# A minibinder against an Anaerolineae transcriptional repressor

The target is a transcriptional repressor from Anaerolineae, or possibly one domain of it. Its site spans helices and neighbouring loops and strands, mixing hydrophobic and charged side chains.

Target sequence: MTSKAVPEVQERLEQWWARLQAQGYRRTLPREAVTRVLAASDRVLEVMEVFQQARAYYPRLGLVTVYRTLDKLTEVGLVQRVHRPDGCGAYVAVPEGHVHLALCSVCGRVYFFKGDDISALMAEVARQSGFRLESHWLQFFGLCPECQQNLQEVP

Starting binder, 81 residues: ARIAAEFFYLLRKFRRLPDEDFEDIIRRMEELFEELDGYDDDDDDDDDDEYRRKDQEFVDPFMEFQRIMKEEYRERLRRRA

This is the structural model for those sequences.
Amino acid sequence: MTSKAVPEVQERLEQWWARLQAQGYRRTLPREAVTRVLAASDRVLEVMEVFQQARAYYPRLGLVTVYRTLDKLTEVGLVQRVHRPDGCGAYVAVPEGHVHLALCSVCGRVYFFKGDDISALMAEVARQSGFRLESHWLQFFGLCPECQQNLQEVP
Amino acid sequence: ARIAAEFFYLLRKFRRLPDEDFEDIIRRMEELFEELDGYDDDDDDDDDDEYRRKDQEFVDPFMEFQRIMKEEYRERLRRRA
Repeated sequence: MTSKAVPEVQERLEQWWARLQAQGYRRTLPREAVTRVLAASDRVLEVMEVFQQARAYYPRLGLVTVYRTLDKLTEVGLVQRVHRPDGCGAYVAVPEGHVHLALCSVCGRVYFFKGDDISALMAEVARQSGFRLESHWLQFFGLCPECQQNLQEVP
Repeated sequence: ARIAAEFFYLLRKFRRLPDEDFEDIIRRMEELFEELDGYDDDDDDDDDDEYRRKDQEFVDPFMEFQRIMKEEYRERLRRRA
């Protein structure tokens, strides 16, 4: 594994900024520090984690800028806010398309998946409620394989 | 107003706790957020000592609220076990 991951993150970052600038969001160094952290991460990050990691790129970064940038990234659909069981919010970059997720409640790793066969559940909910269901979104909480293994190895 | 949605979501959860000290802290954090929002983050002069002092004054109570939220969750888990 070589430096190809860095060029791919940079390409994603440029695509993200094209969308942000189309919405009137000016590209600045503090804002870029935040977006780079999110574009490079494959796990959920709490606001303080984003703040601390982004300060590696822009040491004078303020926390309000982190909040404002995350709100904008969520608004344009590049990032999704994820419920954590402890009530603290976290964020993760979202792949294109309508996707669902499973969150490891220990390490924050995310597995994205596209809608699978829940048609029986949707049909039953529609029958019971009388609603015509038009869409759905699923978030599961659980343990990733690594965290499951770590719990079994606890002395 | 979608700006800082997570911040306002957190504040709403803390307002439901029966602790009058939290209301004063929440009010101060809202004031600081508005003051800091008055600094434009696209300003190329980022070494303003007053901005950094106010930013730290905002960060400290935010970290305390996150600590309280996580402790409350851990307590709920202990009671359910």

All structures and changes in binding come from computational prediction, and none is measured. Each candidate is built on the best design so far and compared with it. Residues belong to the binder unless marked as the target's.

## The binder's helices and the target's helical face

Together, A5→R, L36→W, D47→H and Y51→E are predicted to reduce affinity for the target. They fall in helices 1 through 4, respectively. Neither this candidate nor the start settles into a reliable pose, so contacts cannot explain the difference. The start is retained.

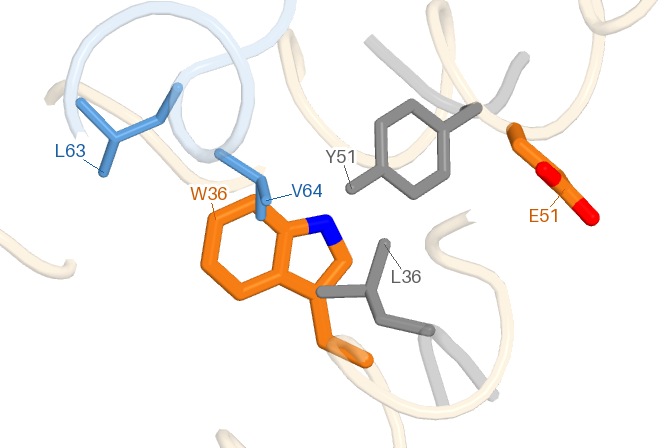
L36→W and Y51→E near target L63 and V64, with old side chains gray, new ones orange and target residues blue. Dashes in these pictures mark polar contacts in a single prediction; the discussion ignores those that don't recur across predictions.

With F7→H, D43→E and M69→R engineered in, the binder is expected to be a tighter partner, and a defined pose appears. H7 in helix 1 rests on target V47 and hydrogen-bonds to target Y67. E43 in helix 3 hydrogen-bonds to the backbone of target L29, while R69 in helix 4 forms salt bridges with target E46 and D86. These directional bonds may help fix the orientation. All three replacements carry forward.

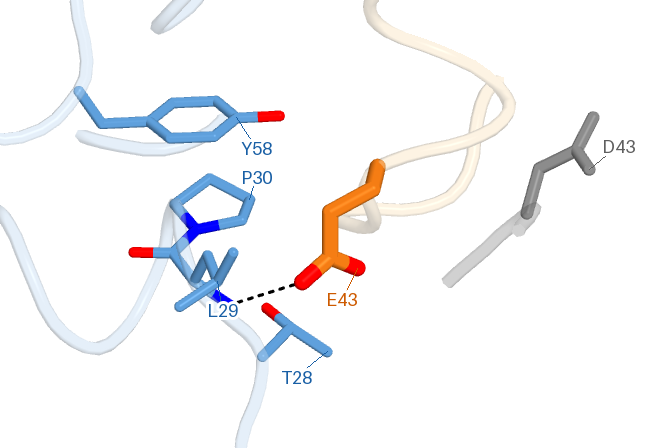
D43→E beside target L29, P30 and Y58.

Relative to the new best design so far, R2→S with L36→N greatly weakens the modelled association. R2 in helix 1 only grazes target D71, whereas L36 in helix 2 lies against target V64. The pose becomes uncertain, plausibly because a polar amide is a poor cover for valine.

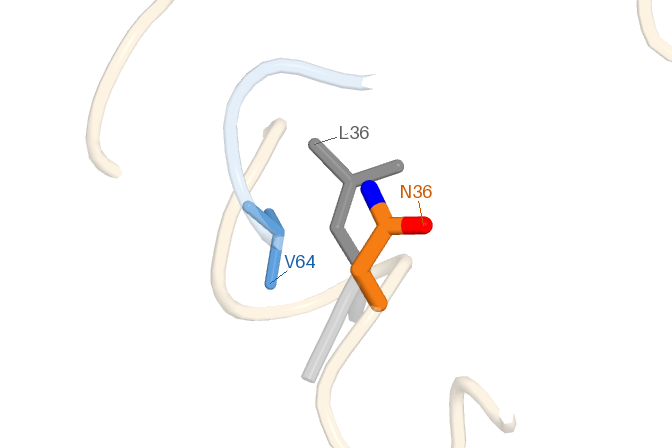
L36→N next to target V64.

The R2→N, F33→Y candidate seemingly has higher predicted affinity, and both replacements are kept. N2 still just brushes target D71, and Y33 in helix 2 preserves the aromatic packing on target V64 and Y67. D46 gains contact with target R60, but the contacts offer little clear explanation.

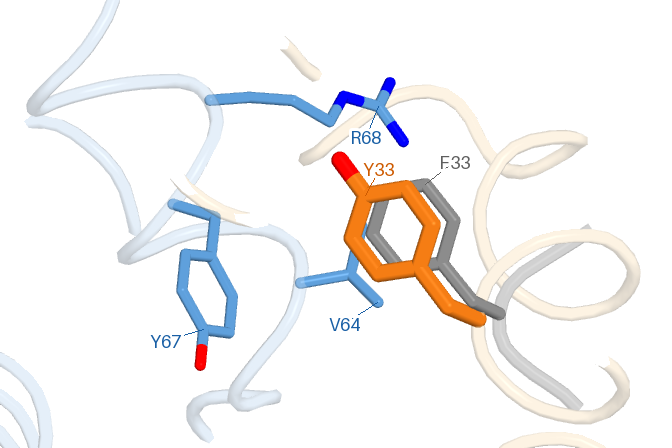
F33→Y with target V64, Y67 and R68.

## Charged contacts around the rim

E6→M, D46→N, M63→E and L77→E are together predicted to reduce affinity sharply, leaving no dependable pose. E6 in helix 1 gives up a salt bridge to target R81, and D46 in helix 3 loses its charge beside target Y58 and R60. In helix 4, a carboxylate replaces the methionine lying on target M48 and Q52, while L77 has no stable contact to lose. Any of the first three could be responsible.

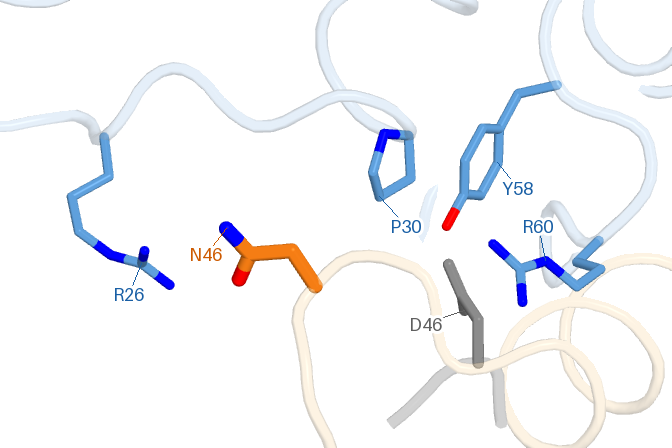
D46→N with target P30, Y58 and R60.

Adding L10→R, D40→S and R69→E is expected to make a far looser partner. L10 in helix 1 and D40 in the loop after helix 2 have only marginal contacts, and R69 rests on target C88. Arginine near target R81 and glutamate near target E46 and D86 could both be repelled, which may explain why the placement becomes unreliable.

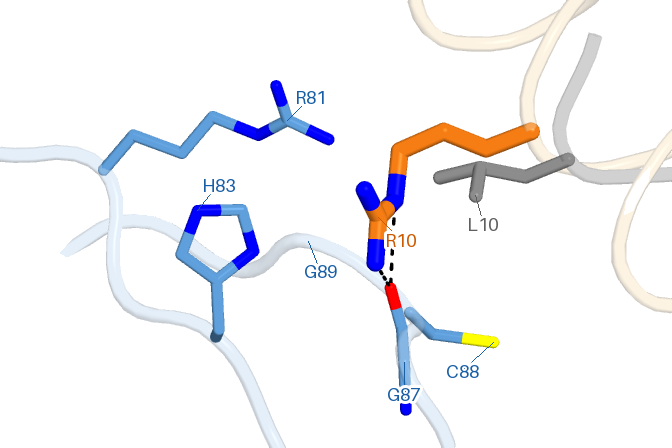
L10→R near target R81, G87 and C88.

D41→I, D47→N, F62→A and K70→F together strengthen the computed association and are all kept. Surprisingly, loop residue 41 gives up salt bridges to target R31 and R68, helix 3 residue 47 one to target R60, and helix 4 residue 70 one to target E49. A62, also in helix 4, loses the phenylalanine's packing on target M48, L63 and Y67. However, the binder shifts, and D55 now hydrogen-bonds to the backbone of target V64 and T65. The new seating may outweigh the losses.

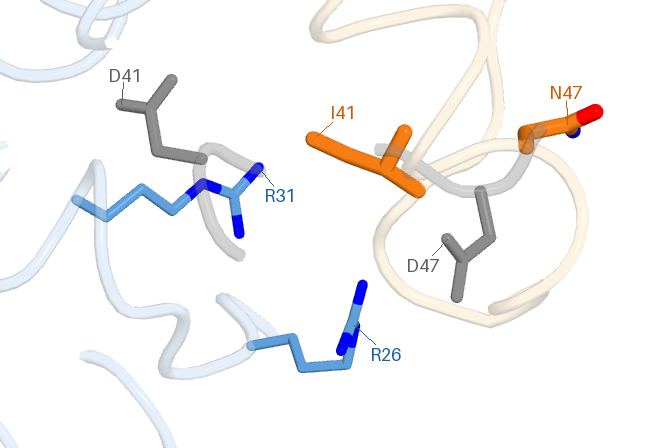
D41→I and D47→N, with target R26 and R31.

## The surface around target L63 and Y67

The candidate with A1→L, F58→L, V59→T and D60→S appears to have much lower predicted affinity, and its pose is unresolved. A1 at the terminus and V59 and D60 in helix 4 touch the target only lightly. F58 covers target L63, V64 and Y67, so losing its broad ring is a likely cause.

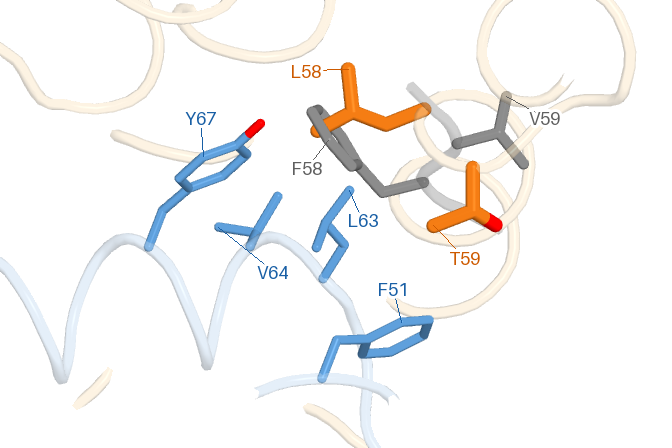
F58→L and V59→T with target F51, L63, V64 and Y67.

I3→N, D37→S and D55→N are predicted to reduce affinity greatly. I3 in helix 1 nestles among target Y67, L70, D71 and Y91; in the shifted pose, asparagine keeps only the contact with target Y67 and a hydrogen bond to target Y91. S37 in helix 2 trades a salt bridge to target R68 for a backbone hydrogen bond. N55 in helix 4 still bonds to the backbone of target L63, but no longer to target V64 or T65.

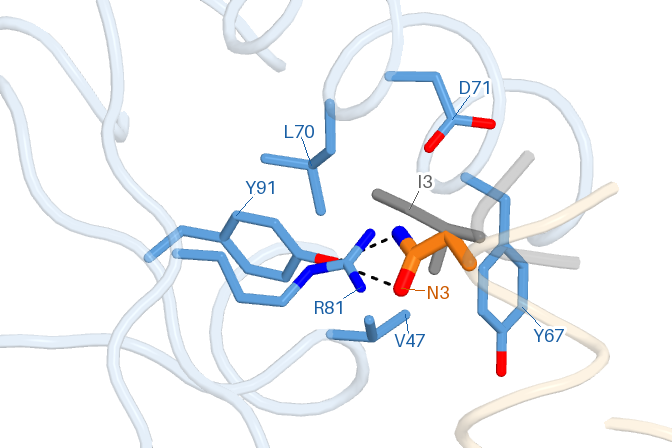
I3→N among target Y67, L70, D71 and Y91.

With N2→M, H7→V, I41→V and D42→Y, the target is expected to find a much looser partner, with no settled pose. N2 and H7 make only glancing contacts at this stage, and I41 leans on target R31. Loop residue D42 hydrogen-bonds to the backbone of target R26 and pairs with target R31, so removing its charge may matter most.

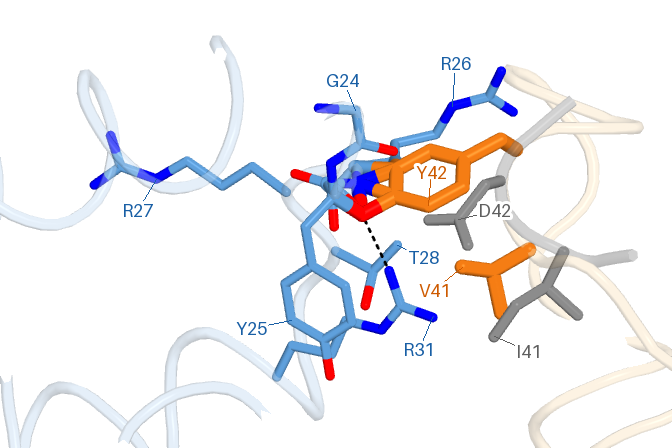
D42→Y and I41→V near target R26, T28 and R31.

A4→K, Y33→F and D37→N markedly weaken the modelled association, and the docking becomes uncertain. A4 in helix 1 sits against target Y67, where lysine may not fit. Y33, lying on target V64, Y67 and R68, loses its hydroxyl, and D37 loses the charge that pairs with target R68. These effects cannot be separated.

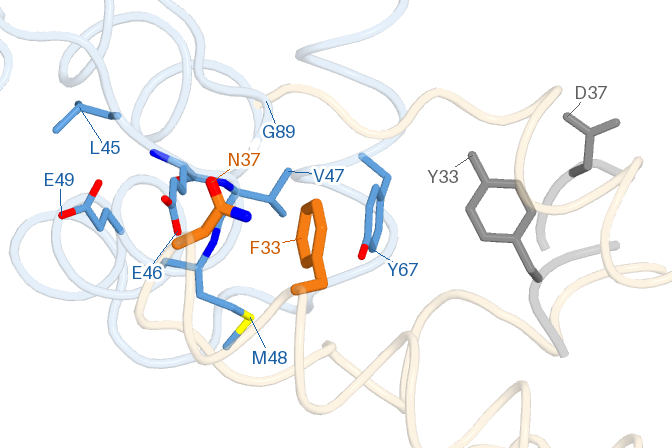
Y33→F and D37→N, with target V47, M48 and Y67 among the residues drawn.

Predicted affinity looks far lower for I3→F, D45→I and Q56→S, with no trustworthy pose. Phenylalanine may be too bulky for the niche between target Y67, L70 and Y91. D45 in helix 3 merely skims target R26, but shortening Q56 in helix 4 may also cost its hydrogen bond to the backbone of target R60.

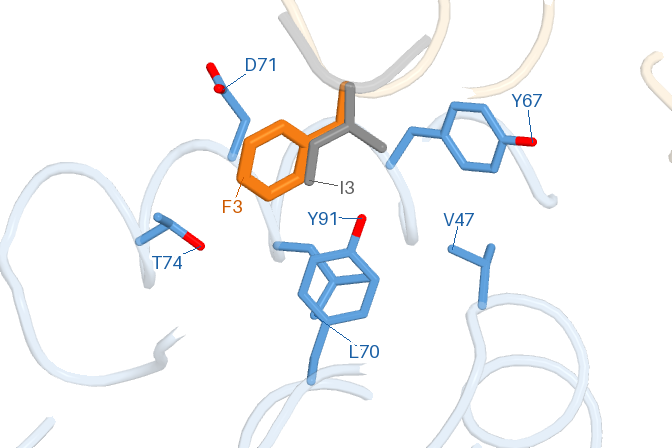
I3→F with target Y67, L70, D71 and Y91.

## The target's loops around G62 and D86

L10→Y, R15→F, D37→S and D55→N are predicted to enhance affinity, and all carry forward. Where L10 has no lasting contact, Y10 hydrogen-bonds to target D86 and lies along target G87 and C88. F15 in helix 1, like the arginine before it, has no steady partner. S37 hydrogen-bonds to target R68, N55 bonds to the backbone of target L63, and the shifted pose restores the bond between H7 and target Y67. D37→S and D55→N also appear in the I3→N candidate, which suggests that I3→N does the damage there, although Y10 could be compensating here.

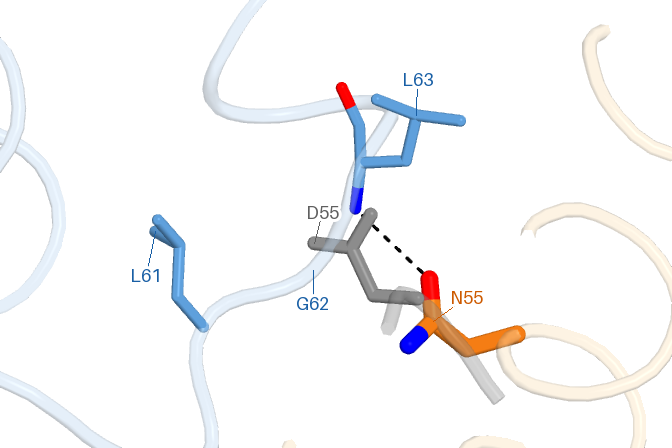
D55→N beside target L61, G62 and L63.

Engineering in L11→N and A62→N is expected to give a far looser partner, without a reliable pose. L11 in helix 1 has no consistent target contact, but might support the binder's fold. A62 now rests on target M48, a hydrophobic neighbour probably ill suited to an amide.

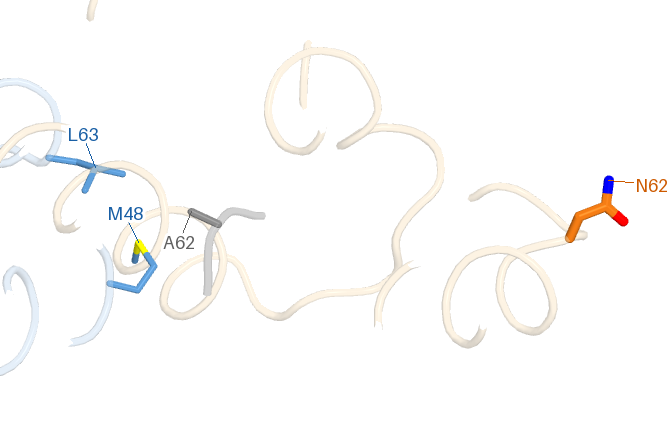
A62→N near target M48 and L63.

A4→V, E6→W, Y10→V and N55→Y strongly weaken the computed association and leave the pose undefined. They add bulk against target Y67 and G62, remove the E6 salt bridge to target R81, and take away the Y10 hydroxyl that reaches target D86. No single replacement can be blamed.

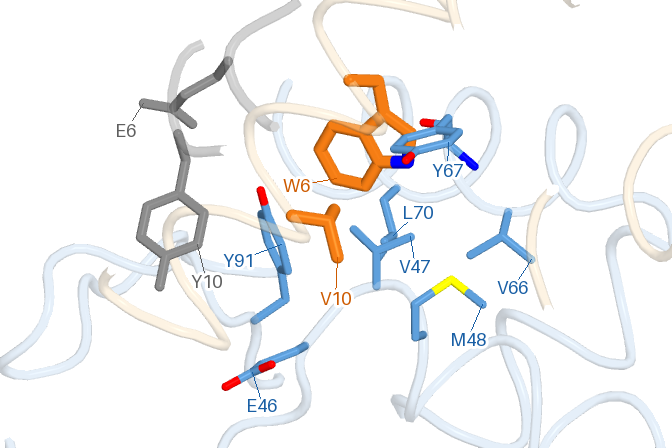
Y10→V and E6→W, with target E46, V47, Y67 and Y91 among the residues drawn.

The N55→Y, V59→M candidate seems to have much lower predicted affinity, and no clear placement. N55 fits against target G62 and the adjoining backbone, while V59 contacts target F51 and L63. Both replacements are larger, and the recurrence of N55→Y in poor candidates suggests crowding.

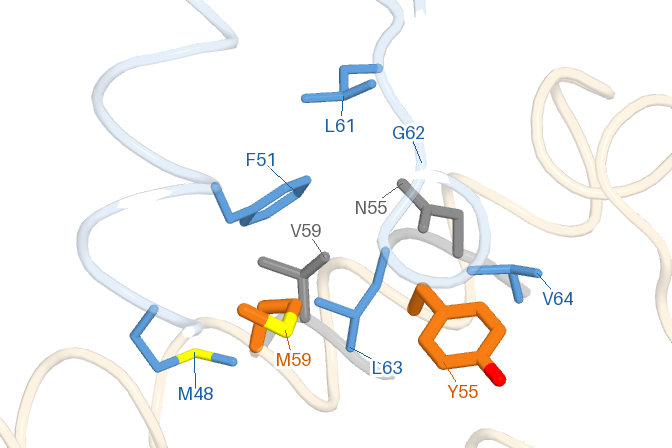
V59→M and N55→Y with target F51, G62 and L63.

A4→F, L36→M and D46→E are predicted to reduce affinity substantially. F4 and M36 still contact target Y67 and V64, respectively. E46 exchanges its hydrogen bond to target Y58 for bonds to target T65 and the backbone of target G62. Elsewhere, Y10 loses target D86 and C88, and A62 loses target M48. The larger side chains may disturb the fit at distant positions.

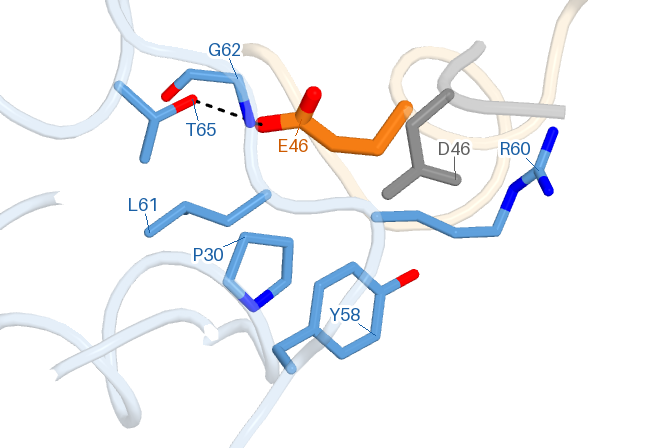
D46→E with target Y58, R60, G62 and T65.

## What the target wants from a binder

The best design overall is the L10→Y, R15→F, D37→S, D55→N candidate. It has a confidently modelled interface and is predicted to bind far better than the start.

Final sequence: ANIAAEHFYYLRKFFRLPDEDFEDIIRRMEELYEELSGYDIDEDDDNDDEYRRKNQEFVDPAMEFQRIRFEEYRERLRRRA

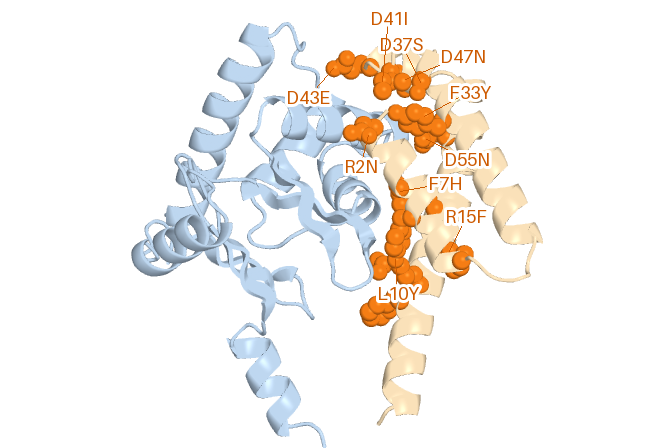
The final complex, with the target pale blue, the binder pale orange and side chains that differ from the start as orange spheres.

Since replacements come in groups, preferences at single positions remain inferences. The predictions favor a closely fitted hydrophobic centre: I3 between target Y67, L70 and Y91, a small A4 against target Y67, and aromatic Y33 and F58 with aliphatic L36 around target V64. V59 covers target F51 and L63, while A62 and M63 meet target M48.

Around this centre, they favor matched polar groups. Acidic E6, D42 and D46 face target R81, R26 and R60, and basic R69 faces target E46 and D86. H7, Y10 and S37 hydrogen-bond to target Y67, D86 and R68, while E43 and N55 bond to target backbone.

The predictions disfavor polar replacements at binder positions 3, 36, 62 and 63, extra bulk at 3, 4, 55 and 59, and charge reversal at 69. Not every salt bridge needs preserving, since several are given up as predicted binding improves.